# Reading the Barstar Surface with a Nanobody

## E87 and its surroundings

Let's begin with a single glutamate. It sits in a helix of the target, close to a loop carrying two isoleucines, and three different binder residues reach it in the starting model. A negative charge beside a greasy patch asks two things of a binder at once.

The target is a barstar, the bacterial protein that inhibits the ribonuclease barnase, here from Testudinibacter. The binder is a nanobody, a single antibody domain whose three loops, CDR1 to CDR3, usually do most of the gripping. Both the structures and the effects on binding described here are inferred by computation, not observed in an experiment.

Target sequence: MEIVLNGDNISCETDFYNELCSQNPDFGFYFGRNLSALKDYIGLLDGYTIKWLNHNRSKNKLMGDYDKIINIFLDRNENILKKELGEHRIINLILC

Starting binder: EVQLVESGGGVVQPGGSLRLSCVASRIDVRNHLMAWYRQTPGNQRDWLATIFFEDRTAYADSVKGRFTVSRDNAKNTVYLQMNSLRPEDTALYYCRDIPRGYWGQGTLVTVSS

Predicted complex (target, then binder):
């Protein structure tokens, strides 16, 4: 399963959630579209490949929120490994 | 074809140190989740350590503080520095490219007096 995030379209935290939710309907209406909600919902992305195209443009515009978002993905992957949940659940985040 | 070649194993006394190397071909270790596992006879391979992009690392509790994973992007190589080795660290050590599922052939570490 693959999600493609267009970094040119991501200028703020809300844009990131819009890009993400447009490609995964399981987030749905009840997803709160903030960092705490992303952390709670991150498991829905288990086993996905996520290509973040032009991520440096997003990084420049998101500023500190970029690192917070990235760390939520990395924290999930670390947890998958430490709790032995299965490598097939690793989220393959590709920064292009 | 992606290949991972481990080296640096050997026989060492308890309390000793070894550095394992994993040389990769046809992938760029800079952008891949690379991990170290080990296996004793009759058991599953156990995860030990992973290096993520931007050099973020994670460790199993059994090796945290004793083992350090790192990489040299210029040499396309991932390392496992193993310190304060114990007899229970005796195992066959494997390098793994987690996203692609590749394994190396392993390098043997024996910790005995």
């Amino acid at each position: 399963m693959e999600i493609v995030l267009n970094g040119d379209n991501i200028s703020c935290e809300t844009d990131f959630y819009n890009e993400l939710c447009s490609q995964n309907p399981d987030f749905g209406f009840y997803f709160g579209r903030n960092l705490s909600a992303l952390k709670d919902y991150i498991g829905l992305l288990d086993g996905y490949t996520i290509k973040w195209l032009n991520h440096n443009r997003s990084k420049n515009k998101l500023m500190g929120d970029y690192d917070k978002i990235i760390n939520i993905f990395l924290d999930r992957n670390e947890n998958i490994l430490k709790k032995e949940l299965g490598e097939h659940r690793i989220i393959n985040l590709i920064l292009c | 074809e992606v290949q991972l070649v481990e080296s640096g194993g050997g026989v060492v006394q308890p309390g000793g140190s070894l550095r394992l190397s994993c040389v990769a071909s046809r992938i760029d270790v800079r952008n891949h989740l690379m991990a170290w596992y080990r296996q004793t006879p009759g058991n599953q391979r156990d995860w030990l350590a992973t290096i993520f992009f931007e050099d973020r690392t994670a460790y199993a509790d059994s090796v945290k503080g004793r083992f350090t994973v790192s990489r040299d992007n210029a040499k396309n190589t991932v390392y496992l520095q193993m310190n304060s080795l114990r007899p229970e660290d005796t195992a066959l050590y494997y390098c793994r490219d987690i996203p692609r599922g590749y394994w190396g052939q392993g390098t043997l570490v024996t910790v005995s007096s």

Numbering simply runs along each chain, so it won't match antibody numbering schemes.

That glutamate is the target's E87. In the starting model, the binder's R96 forms a salt bridge with it, Y37 hydrogen-bonds to it, and I98 rests against it while also touching the target's L81 and I90. Along the neighboring helix, CDR2 covers the target's L74, D75, N77 and E78, with R56 pairing with both acids. From here, each variant is compared with the parent, meaning the best design so far.

## Charges at E87, D75 and E78

The first variant combines Y59W in CDR2 with R96L in CDR3. The calculation predicts a large loss, so the parent stays. In the parent, R96 makes the salt bridge to the target's E87, while Y59 only grazes K82. Neither new side chain is placed with confidence. Leucine has no charge to offer E87, which probably hurts, but the pairing leaves the share of Y59W unknown.

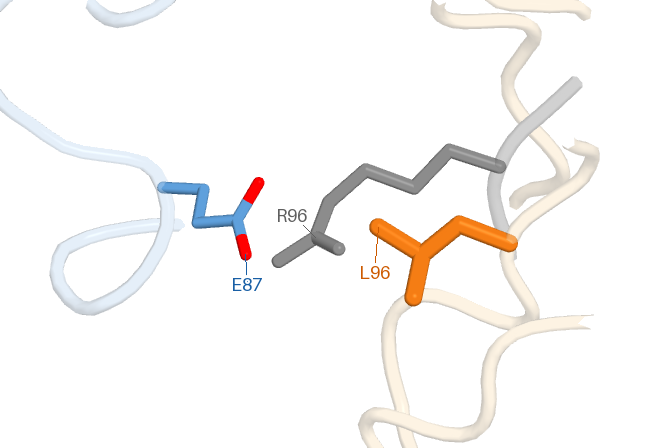
Close-up of R96L beside the target's E87, with the old side chain in gray, the new one in orange and the target in blue. Each close-up shows one of several predicted models, with close polar atoms joined by dashes; only those that persist from model to model count as bonds in the text.

Next come A58P and R96Y together. Predicted affinity falls, plainly though less steeply, and the parent is kept. A58 is a small CDR2 residue lying against the target's E78, and R96 is again the partner of E87. Tyrosine is large and aromatic but neutral, so the lost charge is a likely factor. How much the proline contributes can't be separated out.

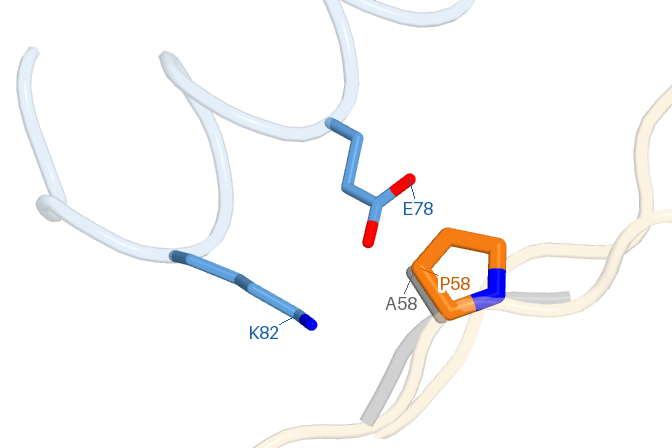
Close-up of A58P near the target's E78 and K82.

Now R56I, on its own. This mutation is strongly disfavored by the calculation, and the parent stands. R56 lies in CDR2, where it touches L74 and D75 and forms salt bridges with D75 and E78. Isoleucine is greasy and uncharged, and the model can't settle its position. The likely cost is the loss of a positive charge facing two acids.

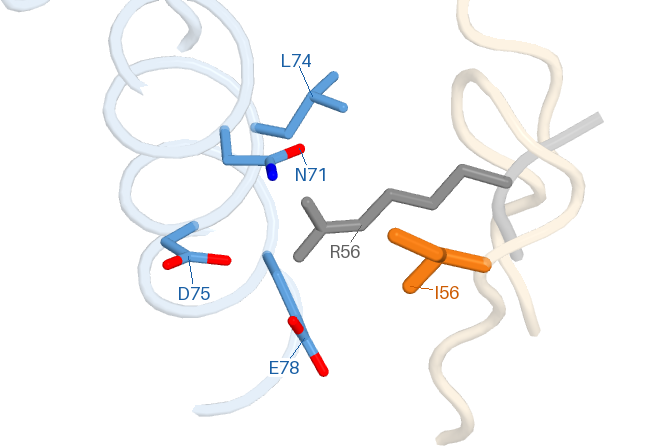
Close-up of R56I near the target's N71, L74, D75 and E78.

## From the I90 loop to the D75 helix

We move to CDR3 with I98R. A large drop in affinity is predicted, and the parent carries on unchanged. I98 nestles among the target's L81, E87 and I90. You might expect an arginine to enjoy E87, yet its modelled placement is unreliable. A plausible reading is that a charged side chain is a poor replacement for a greasy one beside L81 and I90.

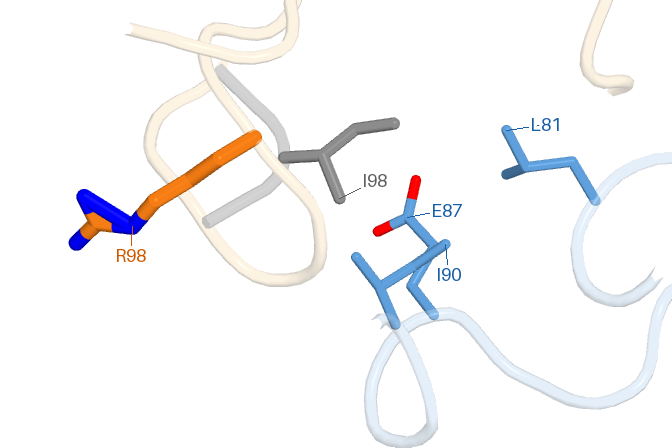
Close-up of I98R, laid onto the earlier design's pose, near the target's L81, E87 and I90.

Back in CDR2, the variant is R56Y. It is expected to reduce affinity, by a clear margin but not a dramatic one, so it isn't adopted. The parent's arginine pairs with D75 and E78; the tyrosine has no dependable position. Tyrosine keeps bulk and some polarity but lacks the positive charge, and that missing charge again seems the simplest explanation.

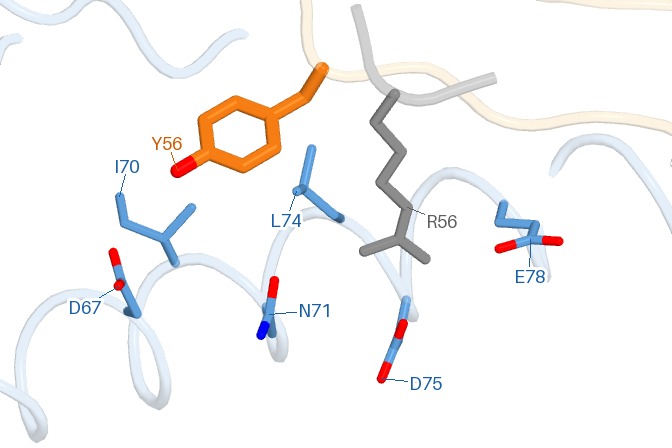
Close-up of R56Y near target residues including N71, L74, D75 and E78.

The mutation Y59N, also in CDR2, leaves predicted affinity about where it was, and the parent is retained. Tyrosine only grazes the target's K82, and so does asparagine. The model also loses the contact between the binder's P99 and the target's N92, with no visible penalty. With so little contact at position 59 to begin with, a neutral result is unsurprising.

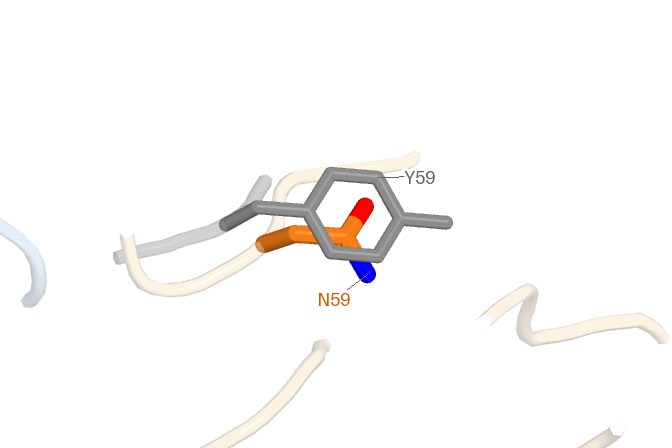
Close-up of Y59N, where no target residue is close enough to be drawn.

I98N and P99V arrive as a pair in CDR3. The result is a severe predicted loss, and the parent remains. I98 had its contacts with L81, E87 and I90, and P99 lay against N92; neither replacement is confidently placed. Asparagine is polar where isoleucine was greasy, which may well matter, but P99V could share the blame.

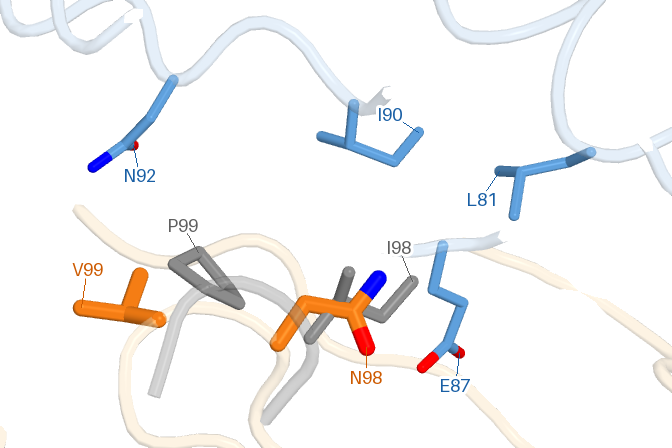
Close-up of I98N and P99V, laid onto the earlier design's pose, near the target's L81, E87, I90 and N92.

The next variant is R56N. Predicted affinity falls heavily, and the parent holds its place. Asparagine is polar but shorter than arginine and neutral, and its modelled position is uncertain. The salt bridges to the target's D75 and E78 need a positive charge, so polarity alone is probably not enough here.

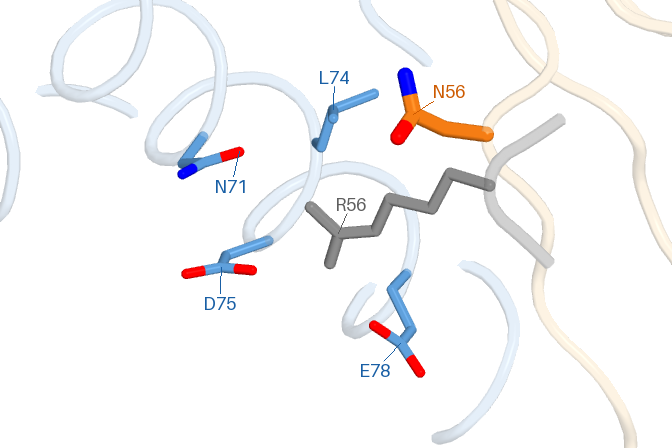
Close-up of R56N near the target's N71, L74, D75 and E78.

In CDR1, we have L33E. The calculation disfavors it strongly, and the parent is kept. L33 makes only light contact with the target's N77 and I90, so the size of the effect exceeds what the contacts alone suggest. Glutamate puts a negative charge close to greasy I90, on a surface already rich in acids, which is a reasonable suspect.

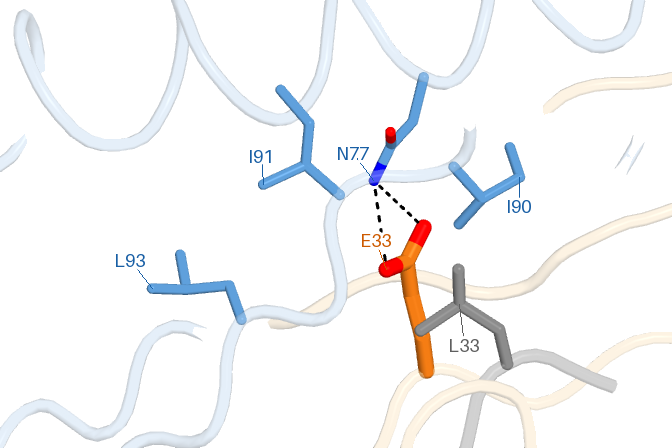
Close-up of L33E near the target's N77, I90, I91 and L93.

## The L74 face under CDR2

Two neighboring mutations come together next: F52L and F53S. This variant shows a predicted gain and becomes the new parent. Before, F52 touches L74, N77 and E78, while F53 spreads over I70, L74, L93 and L95. Afterward, L52 keeps N77 and E78, and S53 keeps only L74. Contact shrinks while predicted affinity rises, so the contacts don't explain the gain. Smaller side chains may simply fit better, and as yet we can't say which mutation matters more.

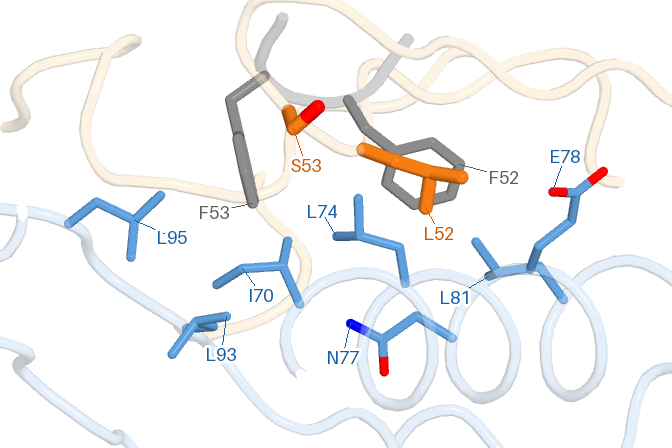
Close-up of F52L and F53S near target residues including I70, L74, N77 and E78.

L52F now restores phenylalanine at position 52 alone, with S53 left in place. Predicted affinity falls, and the parent keeps L52. The phenylalanine regains L74 and holds N77, but gives up its contact with E78. So leucine is preferred at position 52 when serine sits next door, perhaps because the smaller side chain is easier to accommodate.

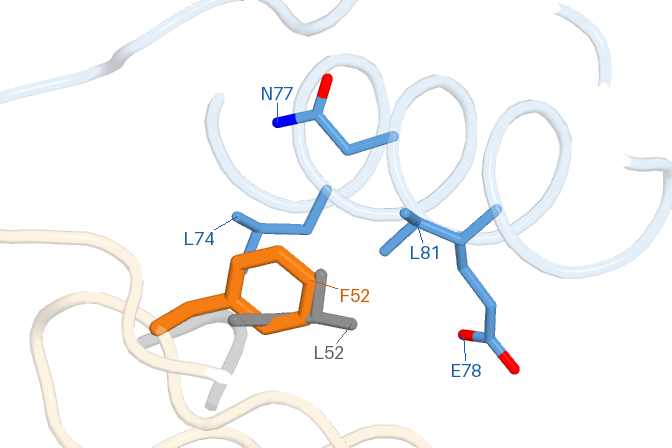
Close-up of L52F near the target's L74, N77, E78 and L81.

Staying in CDR2, the variant is A58V. It brings a large predicted loss, and the parent is unchanged. Alanine lies against the target's E78, whereas the valine has no trustworthy placement. Valine is only modestly bigger and just as greasy, so lack of room is the likeliest objection.

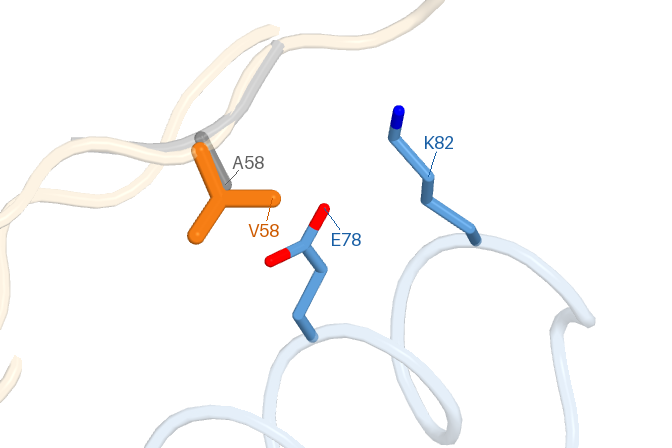
Close-up of A58V near the target's E78 and K82.

## N92 and the outer loops

P99G takes us back to CDR3. The calculation sees essentially no difference, and the parent stays. Proline rests against the target's N92, while glycine, with no side chain to speak of, merely brushes it. That contact therefore seems to add little to predicted affinity.

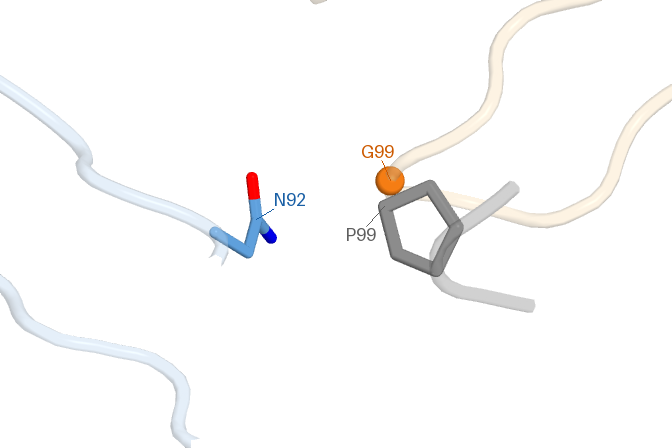
Close-up of P99G near the target's N92.

R30E in CDR1 is combined with L52F in CDR2. Predicted affinity drops sharply, and the parent stands. R30 has no steady contact with the target, and neither new side chain is confidently placed. We have already met L52F alone, with a milder loss, so R30E appears to make matters worse. Swapping a positive charge for a negative one near an acidic target could do that even without direct contact.

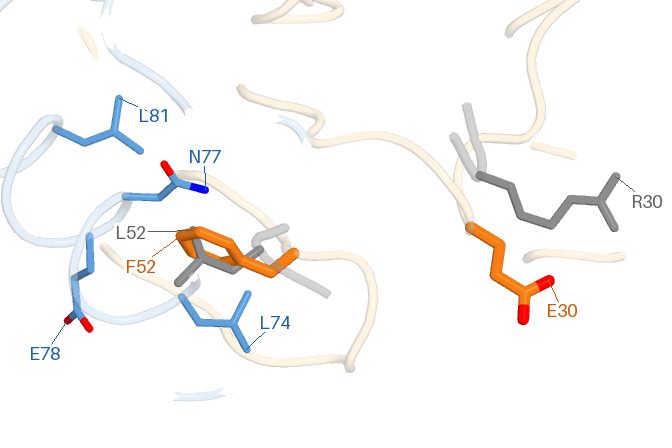
Close-up of L52F and R30E near the target's L74, N77, E78 and L81.

Two CDR2 mutations, T50H and Y59L, form the next variant. It is expected to reduce affinity greatly, so the parent continues. T50 sits against the target's L81, and Y59 just reaches K82; both replacements are poorly defined in the model. Histidine is bulkier than threonine and may crowd L81, but the two effects can't be told apart.

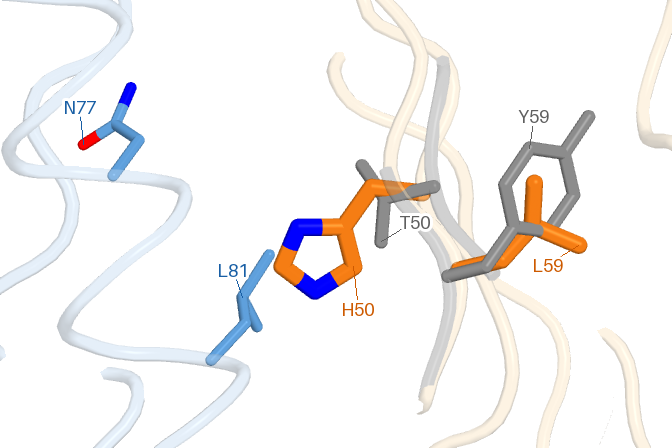
Close-up of T50H and Y59L, laid onto the earlier design's pose, near the target's N77 and L81.

S53A in CDR2 is paired with P99E in CDR3. Again the predicted loss is large, and the parent is retained. Serine touches the target's L74 and proline touches N92, but the model is unsure of both new side chains. P99E adds a negative charge to a binder facing an acidic surface, a possible cause, though S53A can't be cleared.

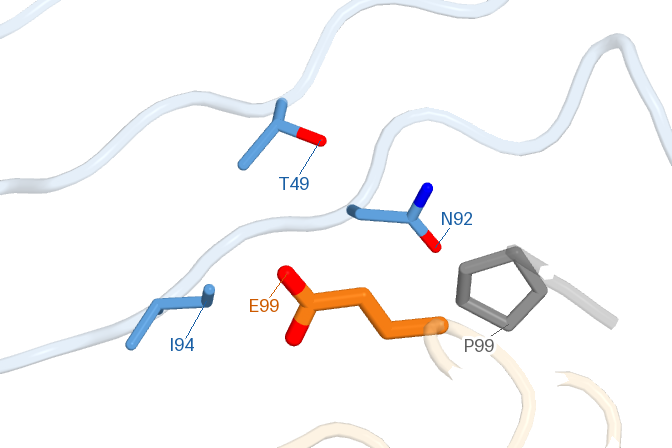
Close-up of P99E near the target's T49, N92 and I94.

## CDR1 and the L74 pocket

H32Y changes a CDR1 residue. This one is favored by the calculation, and it becomes the new parent. Neither histidine nor tyrosine has a steady contact with the target. The model even loses a hydrogen bond from the binder's R56 to the target's N71, and R96 no longer lies snugly against E87. The contacts offer no reason for the gain; an effect within the binder itself is possible, but that is a guess.

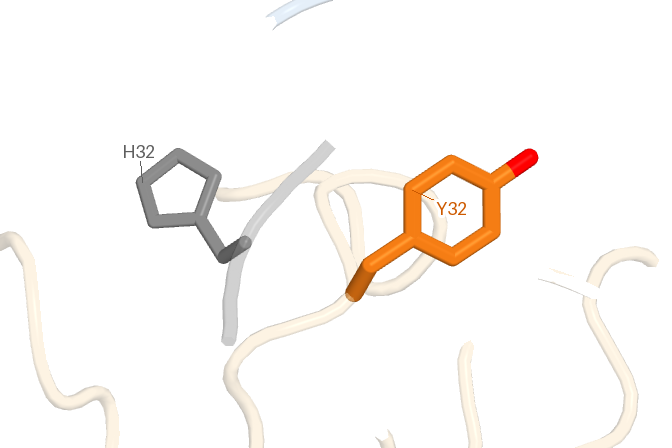
Close-up of H32Y, with the old binder laid onto the new pose and no target residue close enough to be drawn.

S53F restores phenylalanine at position 53, this time with L52 beside it. Predicted affinity falls steeply, and the parent keeps its serine. The aromatic ring recovers I70, L74 and L95, and R96 regains its contact with E87. More contact, then, but a much poorer prediction. Bulk at position 53 may carry a cost that a contact list doesn't show.

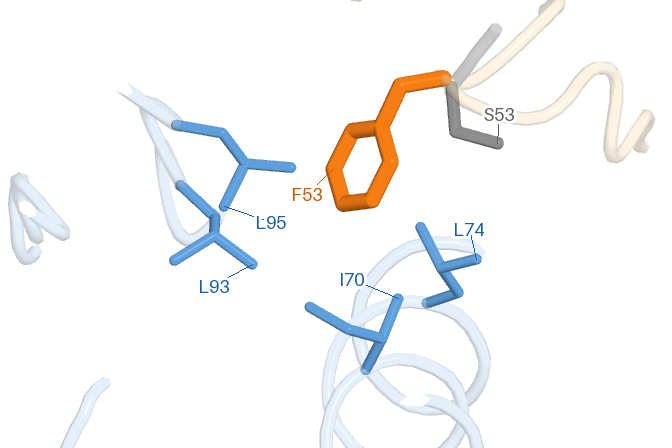
Close-up of S53F near the target's I70, L74, L93 and L95.

The best design overall is therefore the starting binder with F52L, F53S and H32Y. It is predicted to bind far better than the start, though confidence in its modelled interface is only moderate.

Final binder: EVQLVESGGGVVQPGGSLRLSCVASRIDVRNYLMAWYRQTPGNQRDWLATILSEDRTAYADSVKGRFTVSRDNAKNTVYLQMNSLRPEDTALYYCRDIPRGYWGQGTLVTVSS

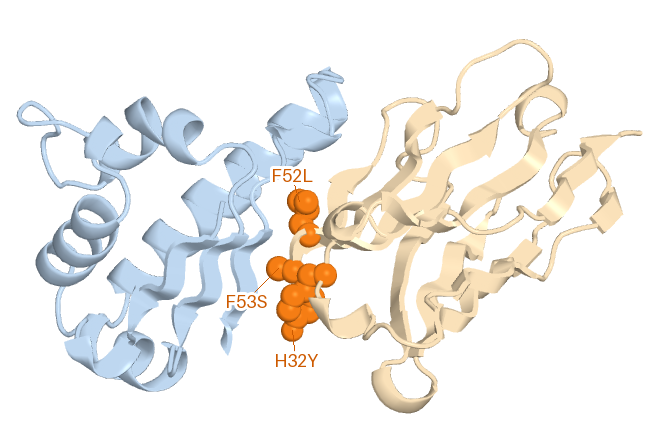
The whole final complex, with the target in pale blue, the binder in pale orange and the side chains that differ from the start as orange spheres.

## What this target wants from a binder

Start with charge. The predictions favor arginine at position 56, facing the target's D75 and E78: isoleucine, tyrosine and asparagine all lose there. Arginine at 96, paired with E87, looks similar, but both of its replacements came with a second mutation, so hold that lesson more loosely.

Then the greasy patch. Position 98 favors isoleucine near I90. Arginine alone is heavily disfavored, and asparagine also fails, though alongside P99V. L33, which lies against I90 in the final model, should not become glutamate.

In CDR2, think small. Leucine is preferred over phenylalanine at 52, and serine over phenylalanine at 53, even though the larger rings touch more of the target. Alanine suits 58, where valine is strongly disfavored. Threonine at 50, against L81, is worth keeping, but its only test was a joint one.

Some positions look forgiving. Y59N and P99G change almost nothing, although that doesn't license every substitution there. Tyrosine at 32 is favored for reasons the contacts don't reveal.

What should you avoid? Chiefly, new negative charge on the binder: every variant that introduces a glutamate is predicted to lose heavily, though only L33E was tried alone. And be wary of adding bulk just to gain contact. On this surface, the calculations favor well-placed positive charge, a greasy residue near I90 and modest side chains over the L74 helix.